# Tuning a minibinder against a Strongyloididae ubiquitin-like protein

The target, a ubiquitin-like domain protein from Strongyloididae: MQIFVRNLDGKSITLDVEPTESVSSAKRKFLQKMNYRPNFDIRFLYQGKFMMDNMPIGAYGVEKESNVHLYVNPGRIFKSQYFSEIGESSKEI

The starting 94-residue minibinder: SLSPEEKLRLMSKRAMKRVVKLTELFMEKLRRDMAENRLSKKQREEVRDYIENILQYFELDGNMGVKKAKEVKKELEELQKKFEKYEKEVEANQ

Predicted complex (target, then binder):
Amino acid sequence: MQIFVRNLDGKSITLDVEPTESVSSAKRKFLQKMNYRPNFDIRFLYQGKFMMDNMPIGAYGVEKESNVHLYVNPGRIFKSQYFSEIGESSKEI
Amino acid sequence: SLSPEEKLRLMSKRAMKRVVKLTELFMEKLRRDMAENRLSKKQREEVRDYIENILQYFELDGNMGVKKAKEVKKELEELQKKFEKYEKEVEANQ
């Protein structure tokens, strides 16, 4: 079945999935389709709930043509040894 | 109370503002380290991956109504080109 993965800028990517497929598998498919790194930290949100990696997507009520929202967690981006400025003190939030 | 979608939008906007600030600090550090030629081979590899990860974040999450996000993304793309040229020059002198 087709579903839509949407970011909050309104971009939408079609993804072919099955209701029995795990959330983690659906995330891998999305990252592969976008030609992004497979370990990039994303979360899927559906009907106000973040979807757990080990759960089938159908357990959240995801069906044909459902809109799943994308959240990108920036935390892992800034955890390099070269630059480790990800801290609690931020002046500009 | 805010809807789940409104909470997600606020959370994403706050995250983008933080990414913009951290990216600016990263670019300042990288420019100095390039100018002083202070990057080891391992650090150059980490920097290359780090730039790519930040740019992919901007592609996936967009600007989220953060005006500075487009400007910082463009600056980082320009710095990436300078960094790639720097890498080639350093490796040619090995």
């Amino acid at each position: 079945m087709q579903i839509f993965v949407r970011n909050l800028d309104g971009k939408s990517i079609t993804l072919d999935v099955e209701p029995t497929e795990s959330v983690s598998s659906a995330k891998r498919k999305f990252l592969q389709k976008m030609n992004y790194r497979p370990n990039f930290d994303i979360r899927f949100l559906y009907q106000g709930k973040f979807m757990m990696d080990n759960m089938p997507i159908g357990a959240y009520g995801v069906e044909k043509e459902s809109n799943v929202h994308l959240y990108v967690n920036p935390g892992r981006i800034f955890k390099s040894q070269y630059f480790s400025e990800i801290g609690e003190s931020s002046k500009e939030i | 109370s805010l809807s789940p979608e409104e909470k997600l939008r606020l959370m994403s906007k706050r995250a983008m503002k933080r990414v913009v600030k951290l990216t600016e600090l990263f670019m300042e550090k990288l420019r100095r380290d390039m100018a002083e030629n202070r990057l080891s081979k391992k650090q150059r590899e980490e920097v290359r991956d780090y730039i790519e990860n930040i740019l992919q974040y901007f592609e996936l999450d967009g600007n989220m109504g953060v005006k500075k996000a487009k400007e910082v993304k463009k600056e980082l793309e320009e710095l990436q080109k300078k960094f790639e040229k720097y890498e080639k020059e350093v490796e040619a002198n090995q």

The binder's first two helices lie across the target's sheet (Leu45, Tyr71, Val72), a hydrophobic patch around Tyr36 and Phe40, and a stretch from Pro74 to Ile86. All structures and binding effects here are computed, not measured.

Changed residues always belong to the binder. Each design modifies the best so far, which I call the template.

## 1. Positions 12, 39 and 59

Change: proline in place of Ser12, alanine in place of Leu39 and valine in place of Glu59. Predicted hold on the target: much looser.

No reliable binding pose emerges, so contacts cannot be compared. Ser12 sits in helix 1, grazing target Leu8 and Tyr71, and proline plausibly disrupts that helix.

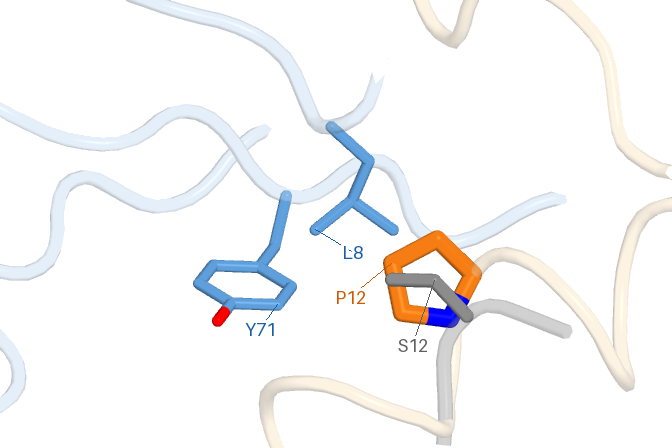
Proline in place of Ser12 near target Leu8 and Tyr71, with the old side chain gray, the new one orange and target residues blue. Only one of the repeated predictions is pictured each time, with dashes for its possible hydrogen bonds; the discussion ignores those that don't recur across predictions.

## 2. Positions 4, 47 and 60

This design has asparagine in place of Pro4, tryptophan in place of Val47 and histidine in place of Leu60. The predicted effect is unfavorable for binding.

Positions 4 and 47 keep their partners. Leu60, on helix 2, nestles among target Phe30, Tyr36 and Phe40, and histidine loses that packing. It may be too polar for this pocket.

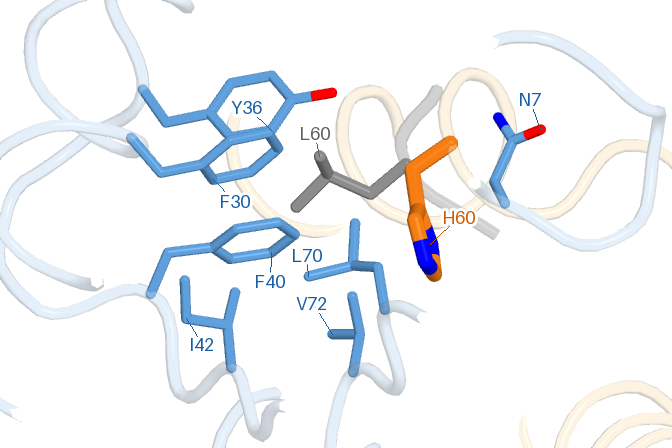
Histidine in place of Leu60, with target Phe30, Tyr36 and Phe40.

## 3. Positions 5, 50 and 61

So, lysine in place of Glu5, aspartate in place of Tyr50 and glutamine in place of Asp61, versus the template: the variant is predicted to bind tighter.

Lys5 newly reaches target Leu8, and Gln61 still rests against target Val72. On helix 2, Asp50 trades tyrosine's broad packing for a hydrogen bond to target Ser80. No change can be credited alone, and all three enter the template.

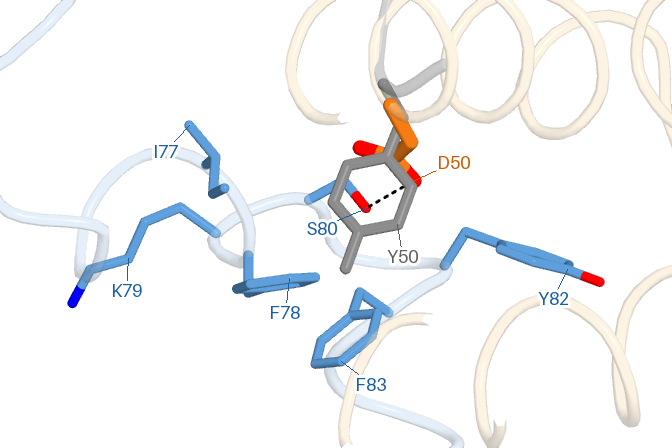
Aspartate in place of Tyr50, with target Ile77, Phe78, Ser80 and Phe83.

## 4. Positions 23, 62 and 64

Change: glycine in place of Thr23, alanine in place of Gly62 and isoleucine in place of Met64. Predicted hold: much looser.

In the loop after helix 2, position 64 switches its backbone hydrogen bond from target Asp9 to Asn7, and binder Asn63 also lets go of Asp9. The turn may need glycine's flexibility at 62, while glycine at 23 could destabilize helix 1.

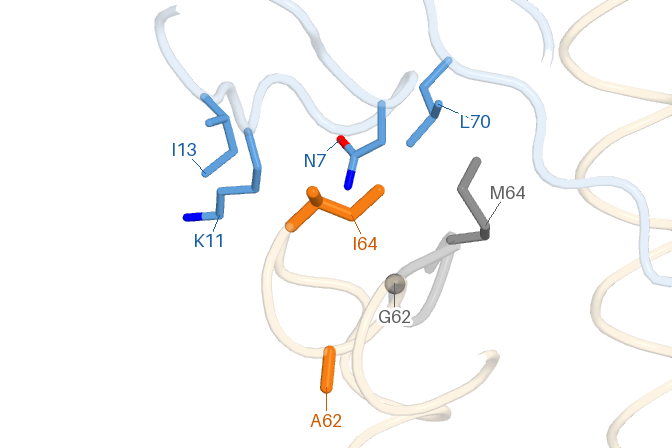
Isoleucine in place of Met64 and alanine in place of Gly62 near target Asn7 and Lys11, with the old binder laid onto the new pose.

## 5. Positions 11, 43 and 64

With leucine in place of Met11, lysine in place of Gln43 and serine in place of Met64, the predicted effect is favorable for binding.

Lys43, on helix 2, swaps packing on target Tyr82 for a salt bridge to Glu85, a plausible gain. Leu11 keeps target Tyr71 but loses Phe50, and Ser64 preserves the backbone bond to target Asp9. This becomes the template.

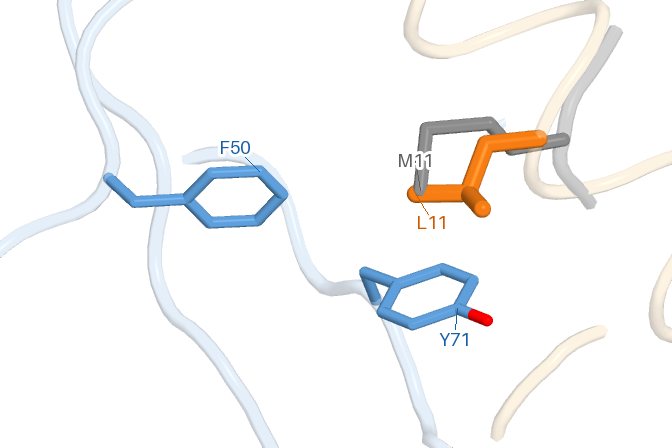
Leucine in place of Met11, with target Phe50 and Tyr71.

## 6. Positions 8 and 15

Aspartate in place of Leu8 and glutamine in place of Ala15, versus the template: the variant is expected to bind far more weakly.

The binder's Leu8, on helix 1, covers target Leu8, Leu45, His69 and Tyr71, whereas aspartate hardly makes contact. A charge probably suits this greasy surface poorly. Gln15 still meets target Pro74.

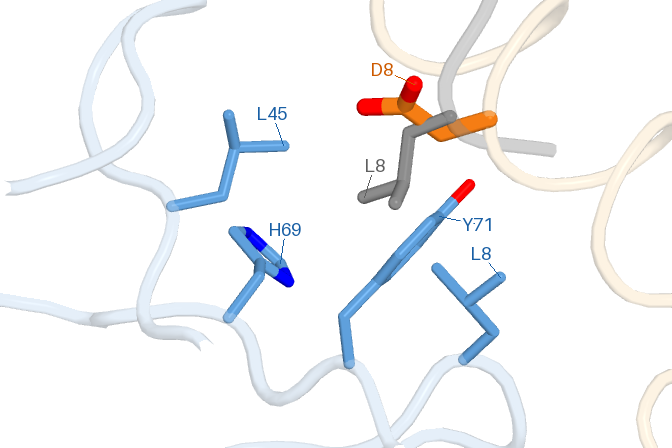
Aspartate in place of binder Leu8, with target Leu8, Leu45, His69 and Tyr71.

## 7. Positions 11 and 60

Change: valine in place of Leu11 and methionine in place of Leu60. Predicted hold: neither tighter nor looser.

Valine still touches target Tyr71. Methionine loses target Phe30 but keeps the rest of the pocket, so another flexible hydrophobic side chain seems acceptable. The template stays.

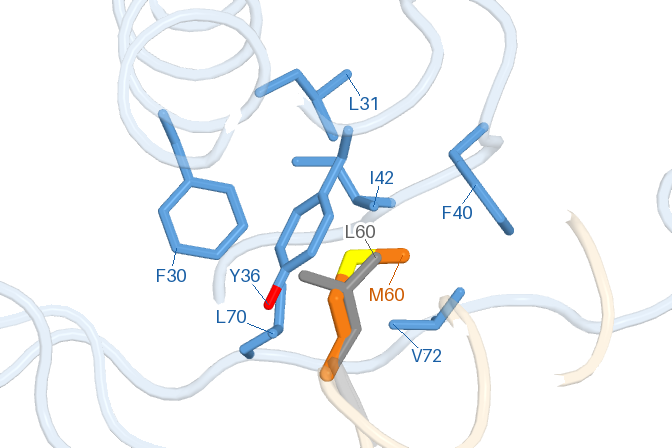
Methionine in place of Leu60, with target Phe30, Tyr36, Phe40 and Leu70.

## 8. Positions 25, 29 and 61

Here we have isoleucine in place of Leu25, valine in place of Lys29 and tryptophan in place of Gln61. The predicted effect is strongly unfavorable.

On helix 1, Ile25 only brushes target Ile86, and Val29 gives up lysine's salt bridge to target Glu85 and packing on Tyr82. Tryptophan adds packing but loses glutamine's hydrogen bond to the target's Val72 backbone. Either polar loss could matter.

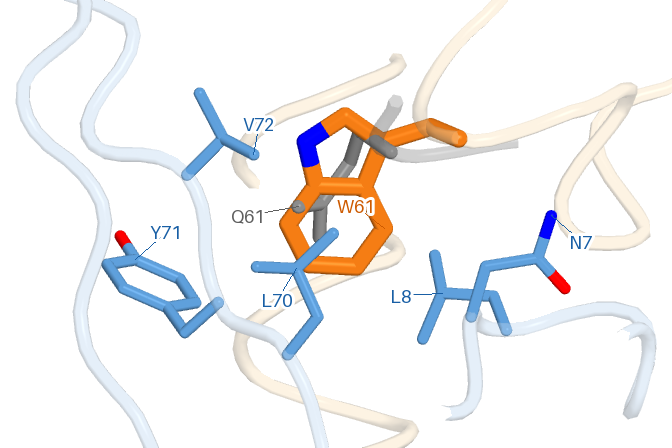
Tryptophan in place of Gln61, with target Leu8, Tyr71 and Val72.

## 9. Positions 21, 22 and 61

So, proline in place of Lys21, tyrosine in place of Leu22 and glutamate in place of Gln61, versus the template: weaker predicted binding.

The direct contacts explain little, since Tyr22 and Glu61 keep their partners and position 21 has none. Proline may distort helix 1, and binder Gln56 and Tyr57 lose hydrogen bonds to the target backbone.

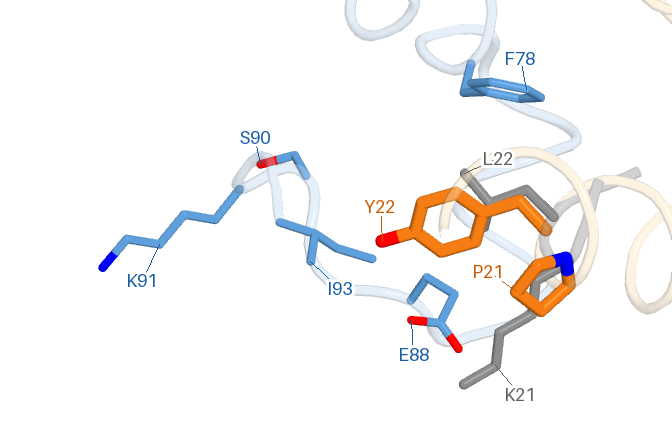
Tyrosine in place of Leu22 and proline in place of Lys21, with target Phe78 and Ile93.

## 10. Positions 52 and 61

Change: glutamine in place of Glu52 and tryptophan in place of Gln61. Predicted hold: much looser.

Neutralizing position 52, on helix 2, removes a salt bridge to target Arg37. Tryptophan again forfeits the bond to target Val72, and its presence in two large drops makes it the likelier cause.

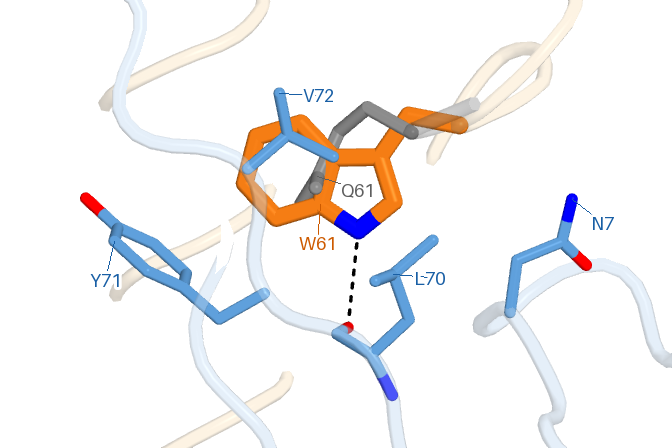
Tryptophan in place of Gln61, with target Leu70, Tyr71 and Val72.

## 11. Positions 43, 49 and 60

With arginine in place of Lys43, glutamate in place of Asp49 and lysine in place of Leu60, the predicted effect is unfavorable.

Arg43 keeps the bridge to target Glu85, but Glu49 loses the one to Arg37. Lys60 bonds to the target's Met34 backbone and, of the pocket packing, retains only Tyr36. Burying its charge would presumably be costly.

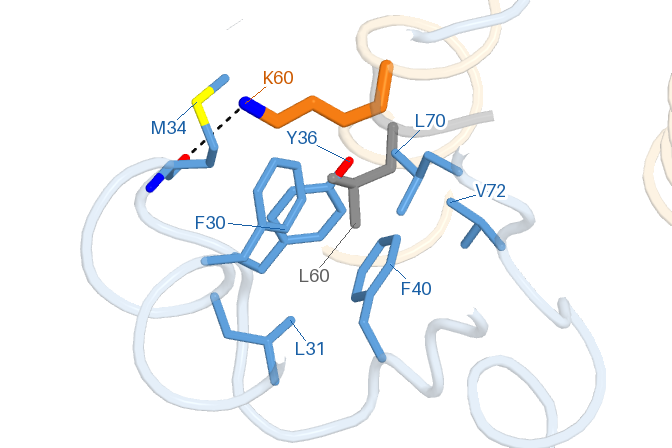
Lysine in place of Leu60, with target Phe30, Met34, Tyr36 and Phe40.

## 12. Positions 8 and 56

Alanine in place of Leu8 and isoleucine in place of Gln56, versus the template: the variant is predicted to bind tighter.

Ala8 packs less widely, but its backbone hydrogen-bonds to target His69, perhaps because a small, uncharged residue lets helix 1 approach. Ile56, on helix 2, loses a bond to the target's Arg37 backbone but offers Tyr36 and Phe40 a fully hydrophobic partner. The gain comes even though binder Asp49 and Glu52 lose their salt bridges to Arg37. Both changes join the template.

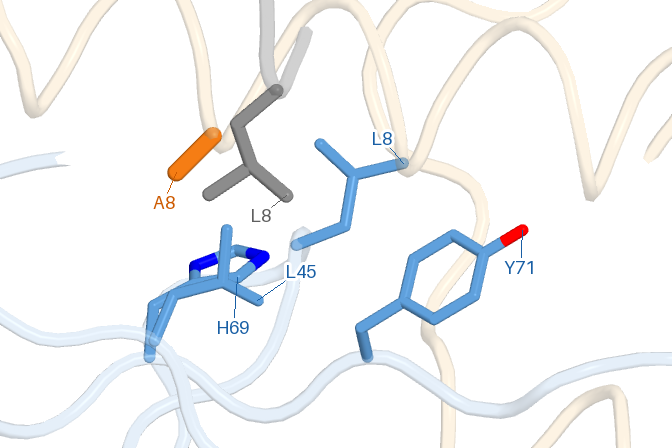
Alanine in place of binder Leu8, with target Leu8, Leu45, His69 and Tyr71.

## 13. Positions 47, 60 and 63

Change: alanine in place of Val47, glycine in place of Leu60 and leucine in place of Asn63. Predicted hold: looser.

Ala47 and Leu63 keep their contacts. Glycine still makes backbone hydrogen bonds but leaves the aromatic pocket empty, the most likely cost.

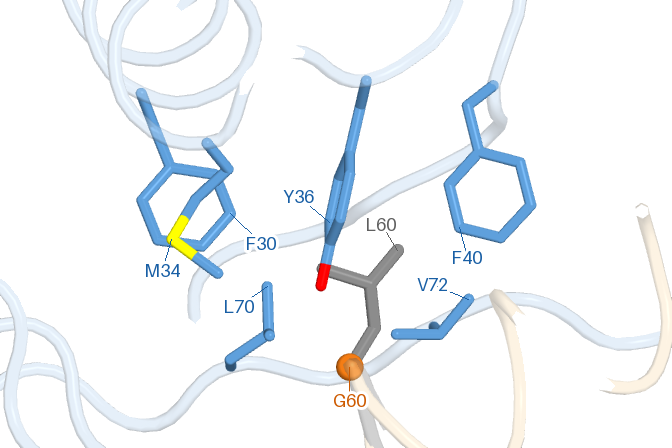
Glycine in place of Leu60, with target Phe30, Met34, Tyr36 and Phe40.

## 14. Positions 53, 61 and 63

This design has serine in place of Asn53, glycine in place of Gln61 and alanine in place of Asn63. The predicted effect is unfavorable.

In this template, Gln61 hydrogen-bonds to the backbone of target Leu70 and Val72, which glycine cannot reach. Ser53 loses target Phe40 and Ala63 loses Asp9, so the cost may be shared.

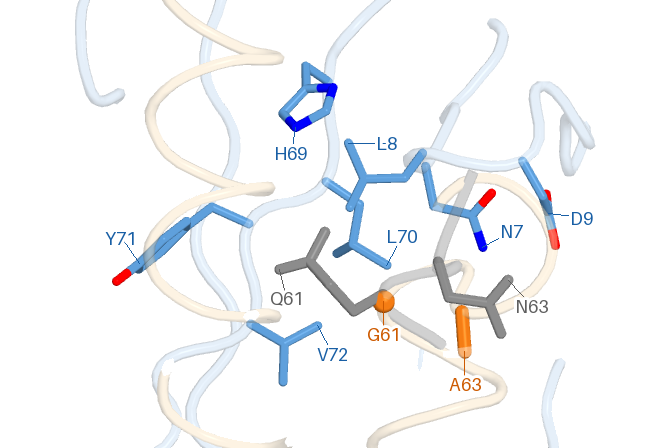
Glycine in place of Gln61 and alanine in place of Asn63, with target Asp9, Leu70 and Val72.

## 15. Positions 39 and 50

So, asparagine in place of Leu39 and glutamate in place of Asp50, versus the template: they are predicted to bind about equally.

Glutamate keeps the bond to target Ser80 and also reaches the backbone of Lys79 and Ser80. Asn39, in the loop between the helices, largely slips off target Tyr82. These effects may cancel, and the template stays.

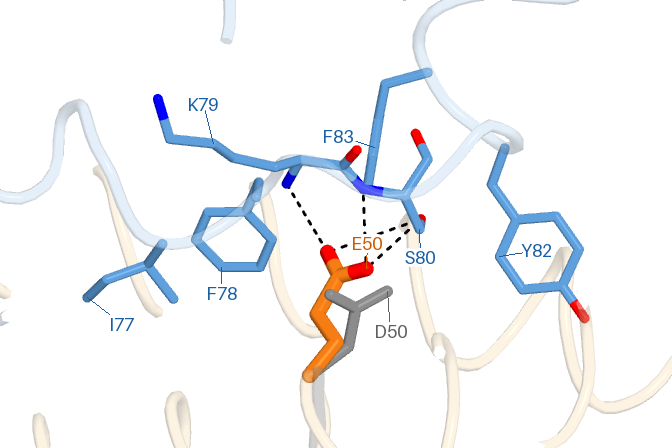
Glutamate in place of Asp50, with target Phe78, Lys79 and Ser80.

## 16. Positions 43, 57 and 61

Change: glutamine in place of Lys43, phenylalanine in place of Tyr57 and asparagine in place of Gln61. Predicted hold: looser.

Each removes a polar link. Gln43 cannot form the salt bridge to target Glu85, Phe57 lacks the hydroxyl that bonds to target Val72, and Asn61 seems too short to reach the target's strand.

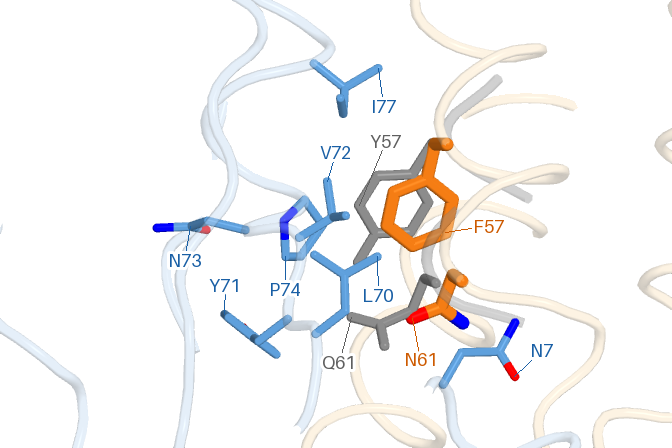
Phenylalanine in place of Tyr57 and asparagine in place of Gln61, with target Leu70, Val72 and Pro74.

## 17. Positions 29 and 62

With isoleucine in place of Lys29 and histidine in place of Gly62, the predicted effect is strongly unfavorable.

Like valine earlier, isoleucine keeps target Ile86 but loses Tyr82 and Glu85. His62 gains contacts with target Asn7, Asp9 and Lys11, yet may strain the turn. Both positions have now featured in two large drops, though neither is tested alone.

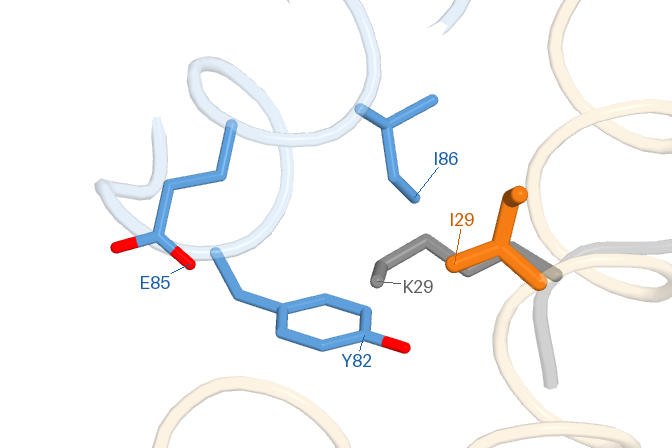
Isoleucine in place of Lys29, with target Tyr82, Glu85 and Ile86.

## What this target wants

Design 12 is the best overall, with a confidently modelled interface and much stronger predicted binding than the start: SLSPKEKARLLSKRAMKRVVKLTELFMEKLRRDMAENRLSKKKREEVRDDIENILIYFELQGNSGVKKAKEVKKELEELQKKFEKYEKEVEANQ

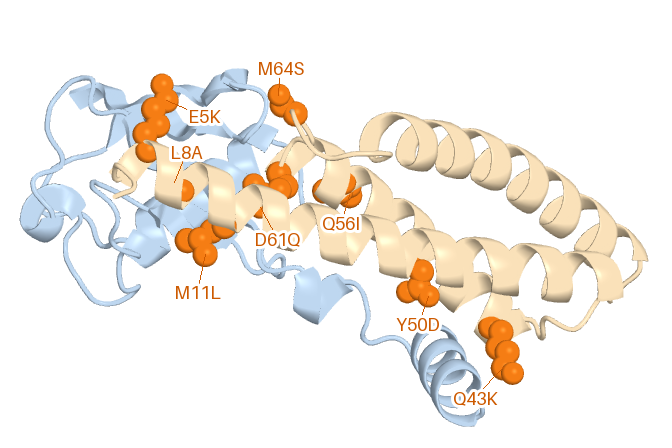
The final complex, target pale blue and binder pale orange, with side chains that differ from the start as orange spheres.

Because changes come in groups, preferences at single positions are inferences. The predictions favor a hydrophobic anchor against target Tyr36 and Phe40: leucine or methionine at binder position 60, with isoleucine at 56. Beside it, they favor Gln61 and Tyr57 hydrogen-bonding to the target backbone around Val72.

They also favor lysines at binder positions 29 and 43 facing target Glu85, an acidic residue at 50 for target Ser80, and small, uncharged alanine at 8 against target His69. Binder Phe26, Leu39 and Val47 supply packing around target Tyr82, while the salt bridges to target Arg37 appear dispensable.

The predictions disfavor proline within helix 1, aspartate at 8, polar residues or glycine at 60, bulky or shortened side chains at 61, and replacing Gly62.